The nanobody covers a strongly acidic face of its target, a bacterial DUF3013 family protein. Glutamates and aspartates crowd the strands and loops of this surface, with hydrophobic side chains set among them and helices alongside.

Target sequence: MKKATMLTYLEEQLEKHLGDYEVGLDWDRKNHTIEVIVRLYAENNEQVAIDDVDGTLSEEEFIEFEDGLLFYNPQKSVVDDEEYLVTIPYEGKKGLRKAVLDGFIHYLKVVLDEGQSDLLDFLSDETAEVFELHWEPADFEAMIKKVAETEKEQWIAYPSY

Starting nanobody: QVQLQESGGGLVQAGGSLRLSCAASGRTRQLYIVGWFRQAPGKEREFVTAIYLKDGSTNYADSVKGRFTISRDNAKNTAYLQMNSLKPEDTAVYYCAGTVLSSPYSEERFQYWGQGTQVTVSS

Co-folded model of the target and the binder:
């Protein structure tokens, strides 16, 4: 039986639990990072720029928002924390505890569900000034602890080169 | 949590040139579009130009096409507006604006705004 890696485990769990969202993974082998890329969409109902040139509408029907969440190696990765919603250190080849990855997946669903609602509110509220996703470290840690209560300790390794 | 700061405004003679800069700081990875708007005295703020930061594609208002060029320097998190062949009717406060959304050029879809820089074009 092939052991899961952080990459394959995240890929599987994102599809299983966050399949309603556009979520991707990017493994930067040179910088030793795995990025989770999330996209939110909403209908573009106002002031649509129509650039139809041949009688076919080629307007963008949806407004897109994108953000990133990063797993990094503190000893090897170069990371600008400001560029990500959250950065999460892993422990070299050992990777991360399964409870951390499970907590990440379940909490990310909360973040995206709230974010999708916030995006729709932002687009419909003329007085709204800023849209962004919100990640609360304490809520993340609480989710990890909740998941860990029902799991045996297990580590998910960082993928081999 | 993006901040935008314009610079480069001033007084210039008609036919002259000026280059504005828009420095972005904070969580700049999220920016999809940076653009420029302007507001002349007694008029509504209007779109001038925008650049999509991921692919570099650009759009221009008809009134500035061929005279203005928007560009970017991703390493410095800075967008530039090169204004050539300036006319007195280009006189306005120029605002840099940004959005984390892939939306069209609607003023209400831009979330982050600089404080503006005055451009005055004399006859």
């Amino acid at each position: 039986m092939k052991k899961a890696t952080m990459l394959t485990y995240l890929e599987e769990q994102l599809e299983k639990h966050l399949g309603d969202y556009e979520v991707g993974l990017d493994w930067d082998r040179k910088n030793h990072t795995i990025e989770v890329i999330v996209r939110l969409y909403a209908e573009n109902n106002e002031q649509v720029a129509i650039d139809d040139v041949d009688g076919t509408l080629s307007e963008e029907e949806f407004i897109e928002f994108e953000d990133g969440l990063l797993f990094y190696n503190p000893q090897k990765s170069v990371v600008d924390d400001e560029e990500y919603l959250v950065t999460i250190p892993y422990e070299g080849k050992k990777g991360l505890r399964k409870a951390v990855l499970d907590g990440f997946i379940h909490y990310l669903k909360v973040v995206l569900d709230e974010g999708q609602s916030d995006l729709l509110d932002f687009l419909s509220d003329e007085t709204a000034e800023v849209f962004e996703l919100h990640w609360e470290p304490a809520d993340f840690e609480a989710m990890i602890k909740k998941v860990a209560e029902t799991e045996k300790e297990q580590w998910i390794a960082y993928p081999s080169y | 949590q993006v901040q935008l700061q314009e610079s480069g405004g001033g007084l210039v003679q008609a036919g002259g040139s000026l280059r504005l800069s828009c420095a972005a700081s904070g969580r700049t990875r999220q920016l999809y579009i940076v653009g420029w708007f302007r507001q002349a005295p007694g008029k509504e703020r209007e779109f001038v130009t925008a650049i999509y930061l991921k692919d570099g594609s650009t759009n221009y208002a008809d009134s500035v096409k061929g005279r203005f060029t928007i560009s970017r320097d991703n390493a410095k998190n800075t967008a530039y507006l090169q204004m050539n062949s300036l006319k007195p009717e280009d006189t306005a406060v120029y605002y840099c604006a940004g959005t984390v959304l892939s939306s069209p050029y609607s003023e209400e879809r831009f979330q982050y705004w600089g404080q503006g820089t005055q451009v005055t074009v004399s006859s």

Numbering runs sequentially along each chain, not by an antibody scheme. All structures and binding outcomes here are computer predictions, not measurements. Each mutant is built on the best design so far, the parent, and compared with it.

What comes of giving the nanobody leucine in place of Gln30 and methionine in place of Tyr105? The pair is predicted to strengthen binding greatly, and this mutant becomes the parent. In CDR1, Gln30 hydrogen-bonds to target Asp67; leucine gives up that bond but stays against Asp67 and also reaches Phe65. Position 105, in CDR3, has no lasting contact either way. Covering an aromatic ring with a nonpolar side chain plausibly helps, though the mutations are not tested separately.

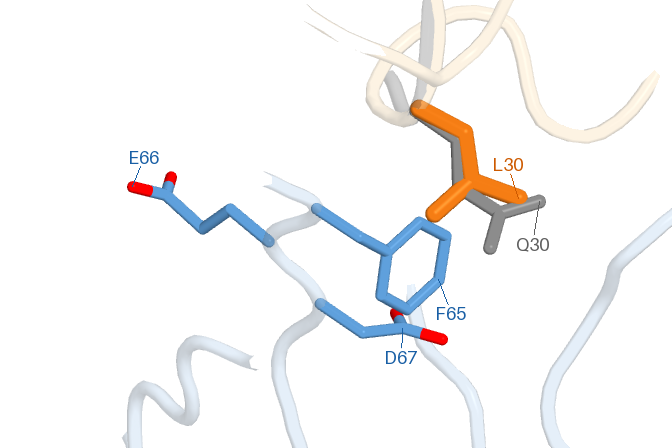
Leucine in place of Gln30, with the old side chain gray, the new one orange, and target Phe65, Glu66 and Asp67 blue. Each close-up shows one of several predicted models, with close polar atoms joined by dashes; the description keeps to bonds found in a majority of the models.

How does CDR3 fare with methionine in place of Val100 and leucine in place of Tyr112? The mutant is a much poorer predicted binder. Methionine meets target Phe65 just as valine does, but leucine loses the tyrosine's contact with target Val130, and the nanobody's Gln1 lets go of target Glu132. That edge of the interface may be loosening.

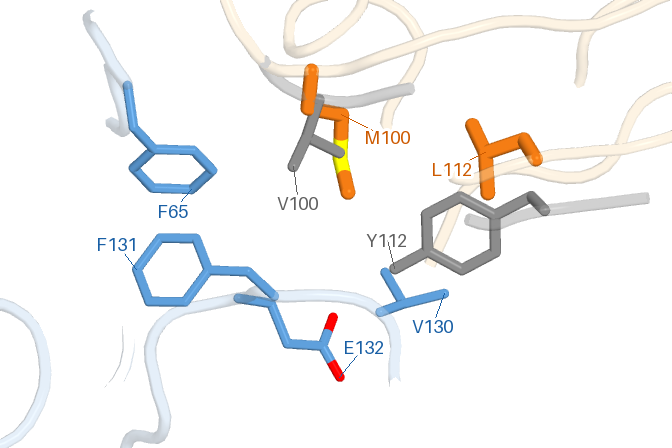
Methionine in place of Val100 and leucine in place of Tyr112, near target Phe65, Val130 and Glu132.

What about phenylalanine in place of Leu30, phenylalanine in place of Tyr32 and isoleucine in place of Leu101? Together they are expected to hurt badly. All three parent residues touch target Phe65; Leu101 also lies against Ile63, Leu119 and Phe122, while Tyr32 hydrogen-bonds to Glu64. The mutant cannot be placed reliably, so a disturbed fit around Phe65 is only a guess.

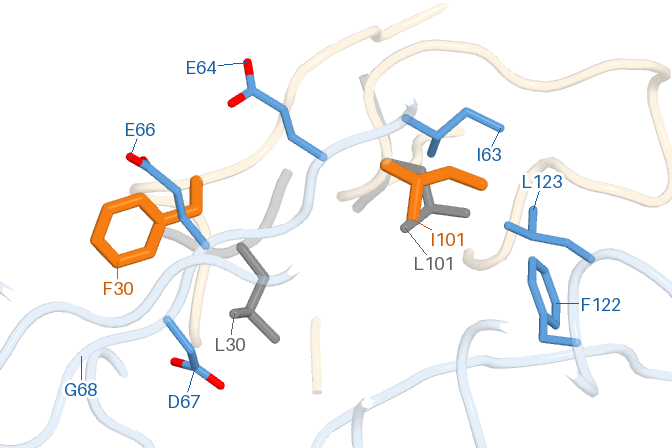
Isoleucine in place of Leu101 and phenylalanine in place of Leu30, with target Ile63, Asp67 and Phe122.

What follows from tyrosine in place of Arg29 and leucine in place of Gln111? Predicted binding weakens sharply. Arg29 forms salt bridges with target Glu35 and Glu66, and Gln111 hydrogen-bonds to the backbone of target Phe131. Neither replacement side chain can do the same, and losing a positive charge on this acidic face is probably costly, although the mutant's position is too uncertain to show it.

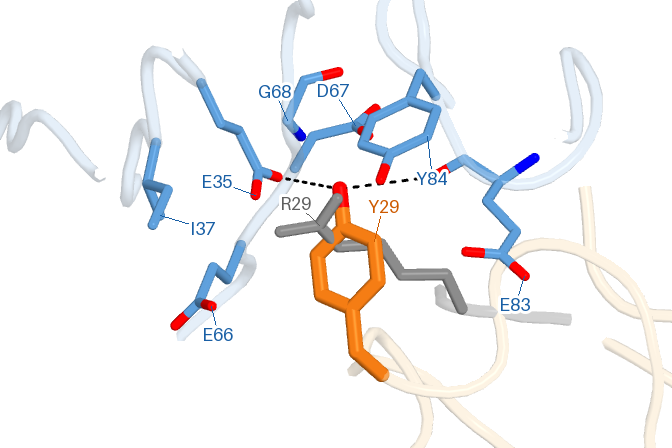
Tyrosine in place of Arg29, with target Glu35, Glu66 and Glu83.

How does CDR3 respond to glycine in place of Ser103 and threonine in place of Pro104? This is a better predicted binder, and it takes over as parent. Ser103 rests against target Ile63, and Pro104 only grazes Asn44 and Glu46. Glycine instead makes backbone hydrogen bonds to target Asn44 and Glu60, while threonine takes up the Ile63 contact and hydrogen-bonds to Glu59. Added flexibility probably lets the loop settle against the target.

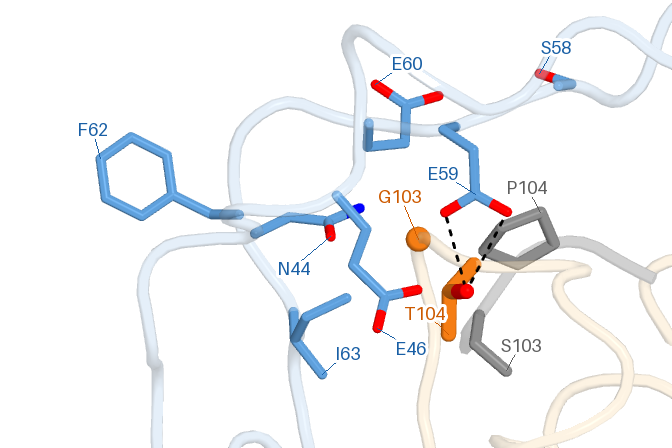
Threonine in place of Pro104 and glycine in place of Ser103, with target Asn44, Glu59, Glu60 and Ile63.

What is the effect of histidine in place of Leu30 and glutamate in place of Gly103? The combination is predicted to weaken binding greatly. No dependable arrangement emerges to explain why. Histidine brings a polar ring to leucine's spot by target Phe65, and glutamate adds bulk and negative charge where glycine's backbone meets target Glu60; either could be responsible.

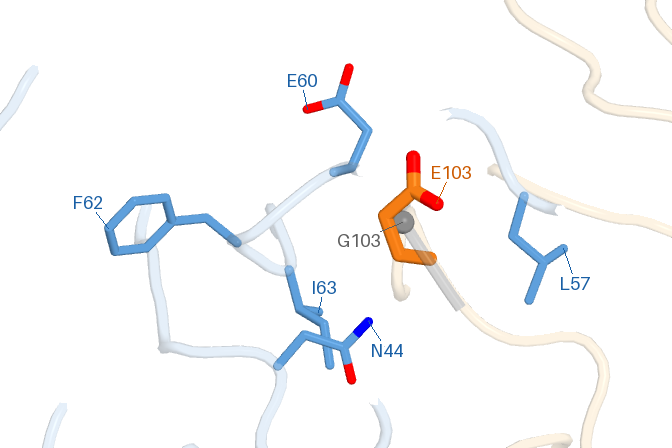
Glutamate in place of Gly103, with target Asn44, Glu60 and Phe62.

What happens with aspartate in place of Lys54 and asparagine in place of Gln111? A far poorer predicted binder results. The charge reversal in CDR2 removes a salt bridge with target Glu66. Asparagine keeps the hydrogen bond to the target's Phe131 backbone but, being shorter, leaves Phe122 and Val130. Both losses may matter.

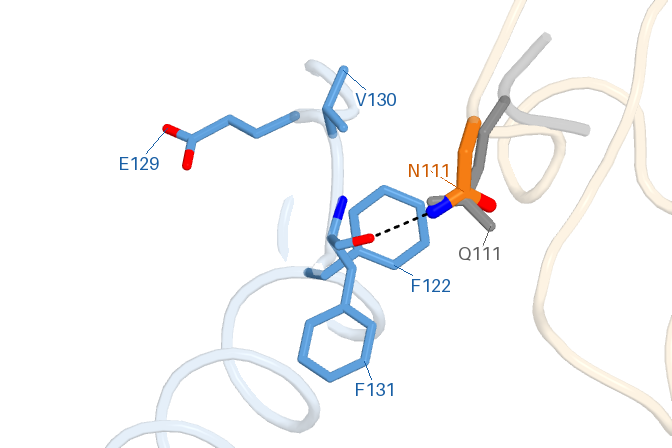
Asparagine in place of Gln111, with target Phe122, Val130 and Phe131.

How does a mutant do with tyrosine in place of Ser102, valine in place of Arg109 and methionine in place of Gln111? These mutations are expected to hurt. Tyrosine preserves the backbone pairing with target Glu64, and methionine trades the hydrogen bond to Phe131 for nonpolar contact with it. Valine, however, loses arginine's salt bridge with target Glu46 and its hydrogen bond to the Leu123 backbone, making it the likeliest liability.

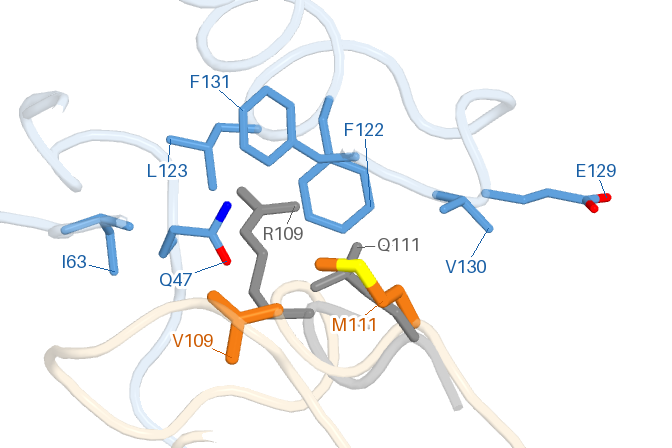
Methionine in place of Gln111 and valine in place of Arg109, with target Phe122, Leu123, Val130 and Phe131.

And with alanine in place of Ser57, tyrosine in place of Ser102 and valine in place of Arg109? Predicted binding is again weaker. The nanobody's position 57 has no regular contact before or after, and tyrosine keeps its backbone bond while touching target Glu60. Valine reaches target Phe122 but replaces none of arginine's polar bonds. Since this mutant shares both Tyr102 and Val109 with the previous one, their effects remain entangled.

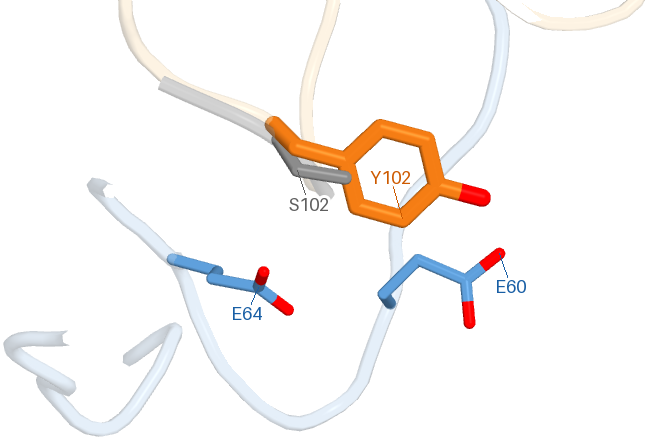
Tyrosine in place of Ser102, with target Glu60 and Glu64.

What results from valine in place of Leu30, tyrosine in place of Val100 and asparagine in place of Met105? The set is expected to hurt severely. In the parent, Leu30 and Val100 both touch target Phe65, and Met105 bonds to Glu59 through its backbone. Shrinking one neighbor of Phe65 while enlarging another might spoil the fit, but no trustworthy complex is available to check.

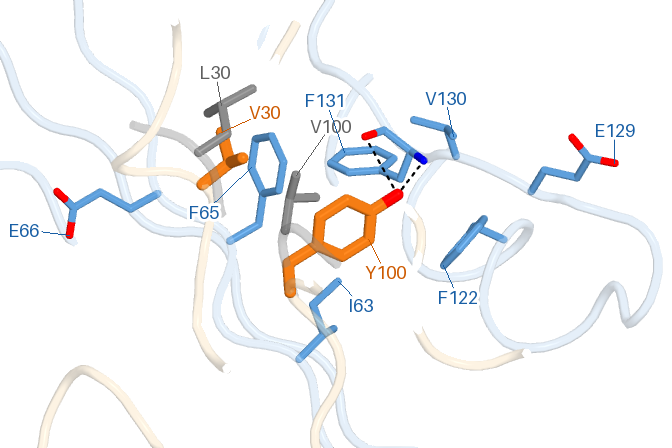
Tyrosine in place of Val100 and valine in place of Leu30, with target Ile63, Phe65 and Phe122.

What do tyrosine in place of Leu30 and leucine in place of Tyr112 do? They make a much poorer predicted binder. Tyr30 gains hydrogen bonds to target Glu35 and the Gly68 backbone but abandons Phe65, and nearby Arg27 of the nanobody loses its bonds to the backbone of target Glu82 and Glu83. Leu112 loses an already faint contact with target Val130. New hydrogen bonds need not repay what they displace.

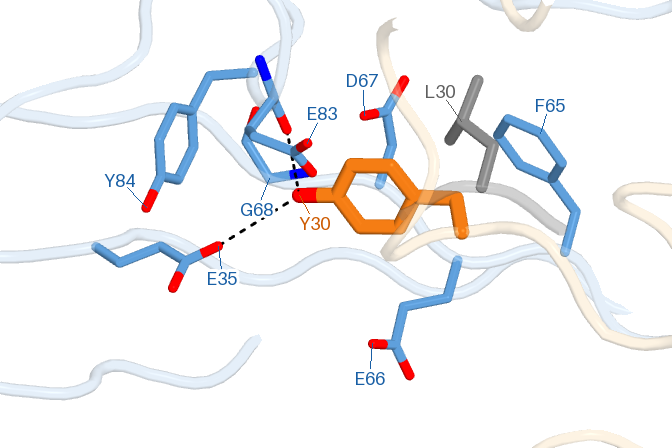
Tyrosine in place of Leu30, with target Glu35, Phe65, Asp67 and Gly68.

How do alanine in place of Leu30, aspartate in place of Ser102 and tyrosine in place of Gly103 turn out? Binding is predicted to weaken markedly. With the docking unresolved, only chemistry offers clues: alanine may fall short of target Phe65, aspartate brings negative charge near Glu64, and tyrosine may crowd the backbone bonds to Asn44 and Glu60.

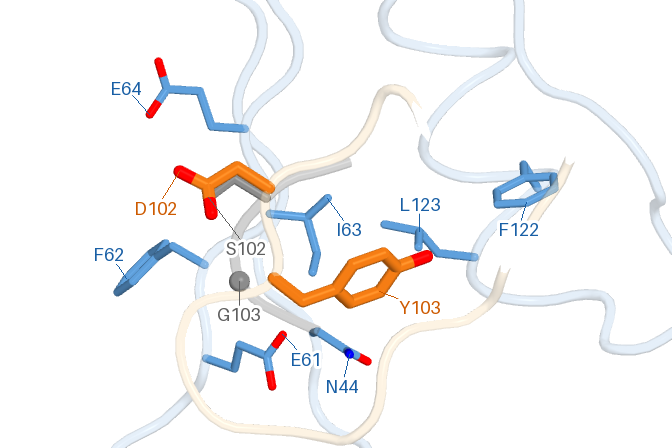
Tyrosine in place of Gly103 and aspartate in place of Ser102, with target Asn44, Phe62 and Glu64.

What about proline in place of Val100, tyrosine in place of Ser102 and methionine in place of Gln111? The trio is expected to help, and the mutant becomes the parent. Proline retains the contact with target Phe65 and may stiffen CDR3, while tyrosine maintains the backbone pairing with Glu64. Methionine drops glutamine's hydrogen bond but lies against target Phe122, Val130 and Phe131, a fitting site for a flexible nonpolar chain. Tyr102 and Met111 appeared earlier alongside Val109, so keeping Arg109, adding proline, or both could explain the different outcome.

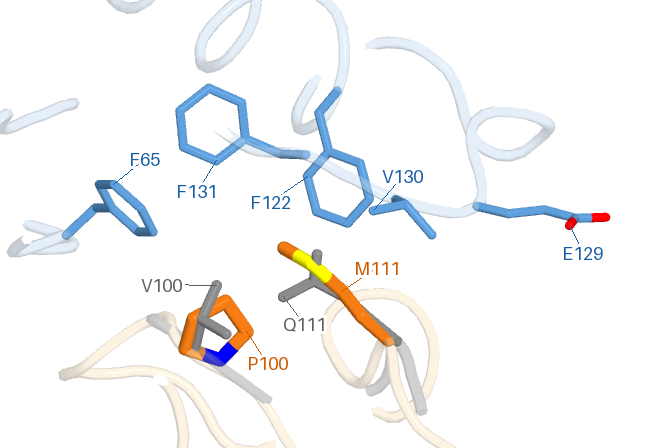
Methionine in place of Gln111 and proline in place of Val100, with target Phe65, Phe122, Val130 and Phe131.

What comes of asparagine in place of Gly26 and phenylalanine in place of Gly103? This mutant is a far poorer predicted binder. Gly26 only skims target Glu82 and Glu83, whereas Gly103 bonds through its backbone to Asn44 and Glu60. The mutant has no credible placement, but a large side chain at 103 may again obstruct that close approach.

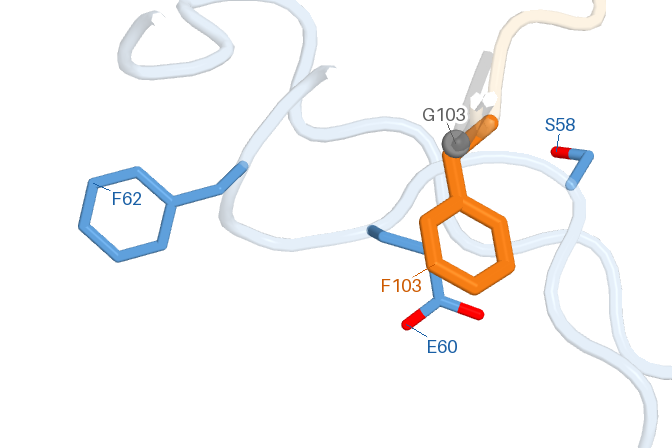
Phenylalanine in place of Gly103, laid onto the parent's pose, with target Ser58, Glu60 and Phe62.

How does the nanobody fare with valine in place of Thr104 and glutamine in place of Met111? The pair is predicted to weaken binding. Valine keeps the contact with target Ile63 but lacks the hydroxyl that bonds to Glu59, and the nanobody's Met105 and Ser106 lose bonds to target Ser58 and Glu59, respectively. Glutamine regains its bond to the Phe131 backbone but leaves Phe122. Either mutation could account for the decline.

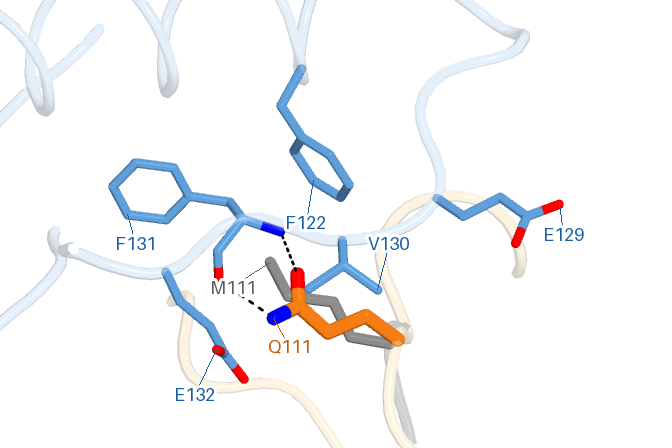
Glutamine in place of Met111, with target Phe122, Val130 and Phe131.

What happens with phenylalanine in place of Tyr32 and glutamate in place of Arg109? They are expected to hurt a great deal. Phenylalanine still touches target Glu66 but cannot hydrogen-bond to its backbone. Glutamate loses arginine's bonds to target Asn44 and Asn45 and its contact with Leu123, while the nanobody's Gly103 and Thr104 lose bonds to Glu60 and Glu59. Repulsion from the acidic surface may be unsettling CDR3.

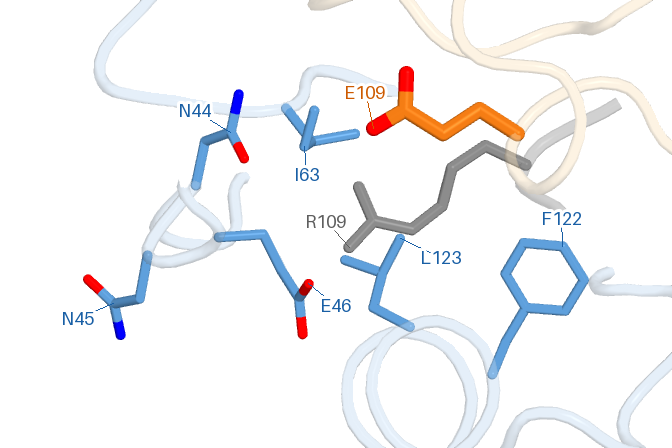
Glutamate in place of Arg109, with target Asn44, Asn45, Glu46 and Leu123.

The best design overall carries Leu30, Pro100, Tyr102, Gly103, Thr104, Met105 and Met111. It is a far better predicted binder than the start, with a confidently modelled interface.

Final nanobody: QVQLQESGGGLVQAGGSLRLSCAASGRTRLLYIVGWFRQAPGKEREFVTAIYLKDGSTNYADSVKGRFTISRDNAKNTAYLQMNSLKPEDTAVYYCAGTPLYGTMSEERFMYWGQGTQVTVSS

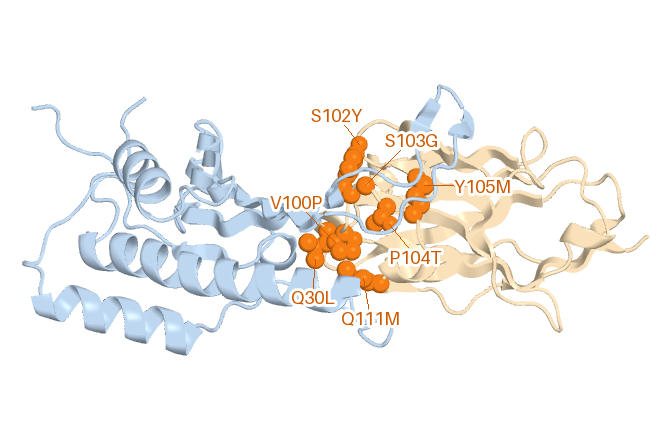
The whole final complex, with the target pale blue, the nanobody pale orange, and side chains that differ from the start as orange spheres.

The predictions favor well-fitted nonpolar side chains on the target's hydrophobic patches: the binder's Leu30 and Pro100 at Phe65, Leu101 across Ile63, Phe65 and Phe122, and Met111 against Phe122, Val130 and Phe131. They also favor a CDR3 backbone that bonds to target Asn44, Ser58, Glu60 and Glu64, with glycine at 103 and threonine's hydroxyl at 104 for Glu59. Around these, the acidic surface suits the binder's Arg27, Arg29 and Arg109, with Tyr32 bonding to the backbone of target Glu66.

Because mutations always come in groups, each preference is an inference. The predictions argue against removing positive charges or adding acidic residues at the interface, putting bulk at binder position 103, and replacing Leu30 with a ring or a smaller side chain.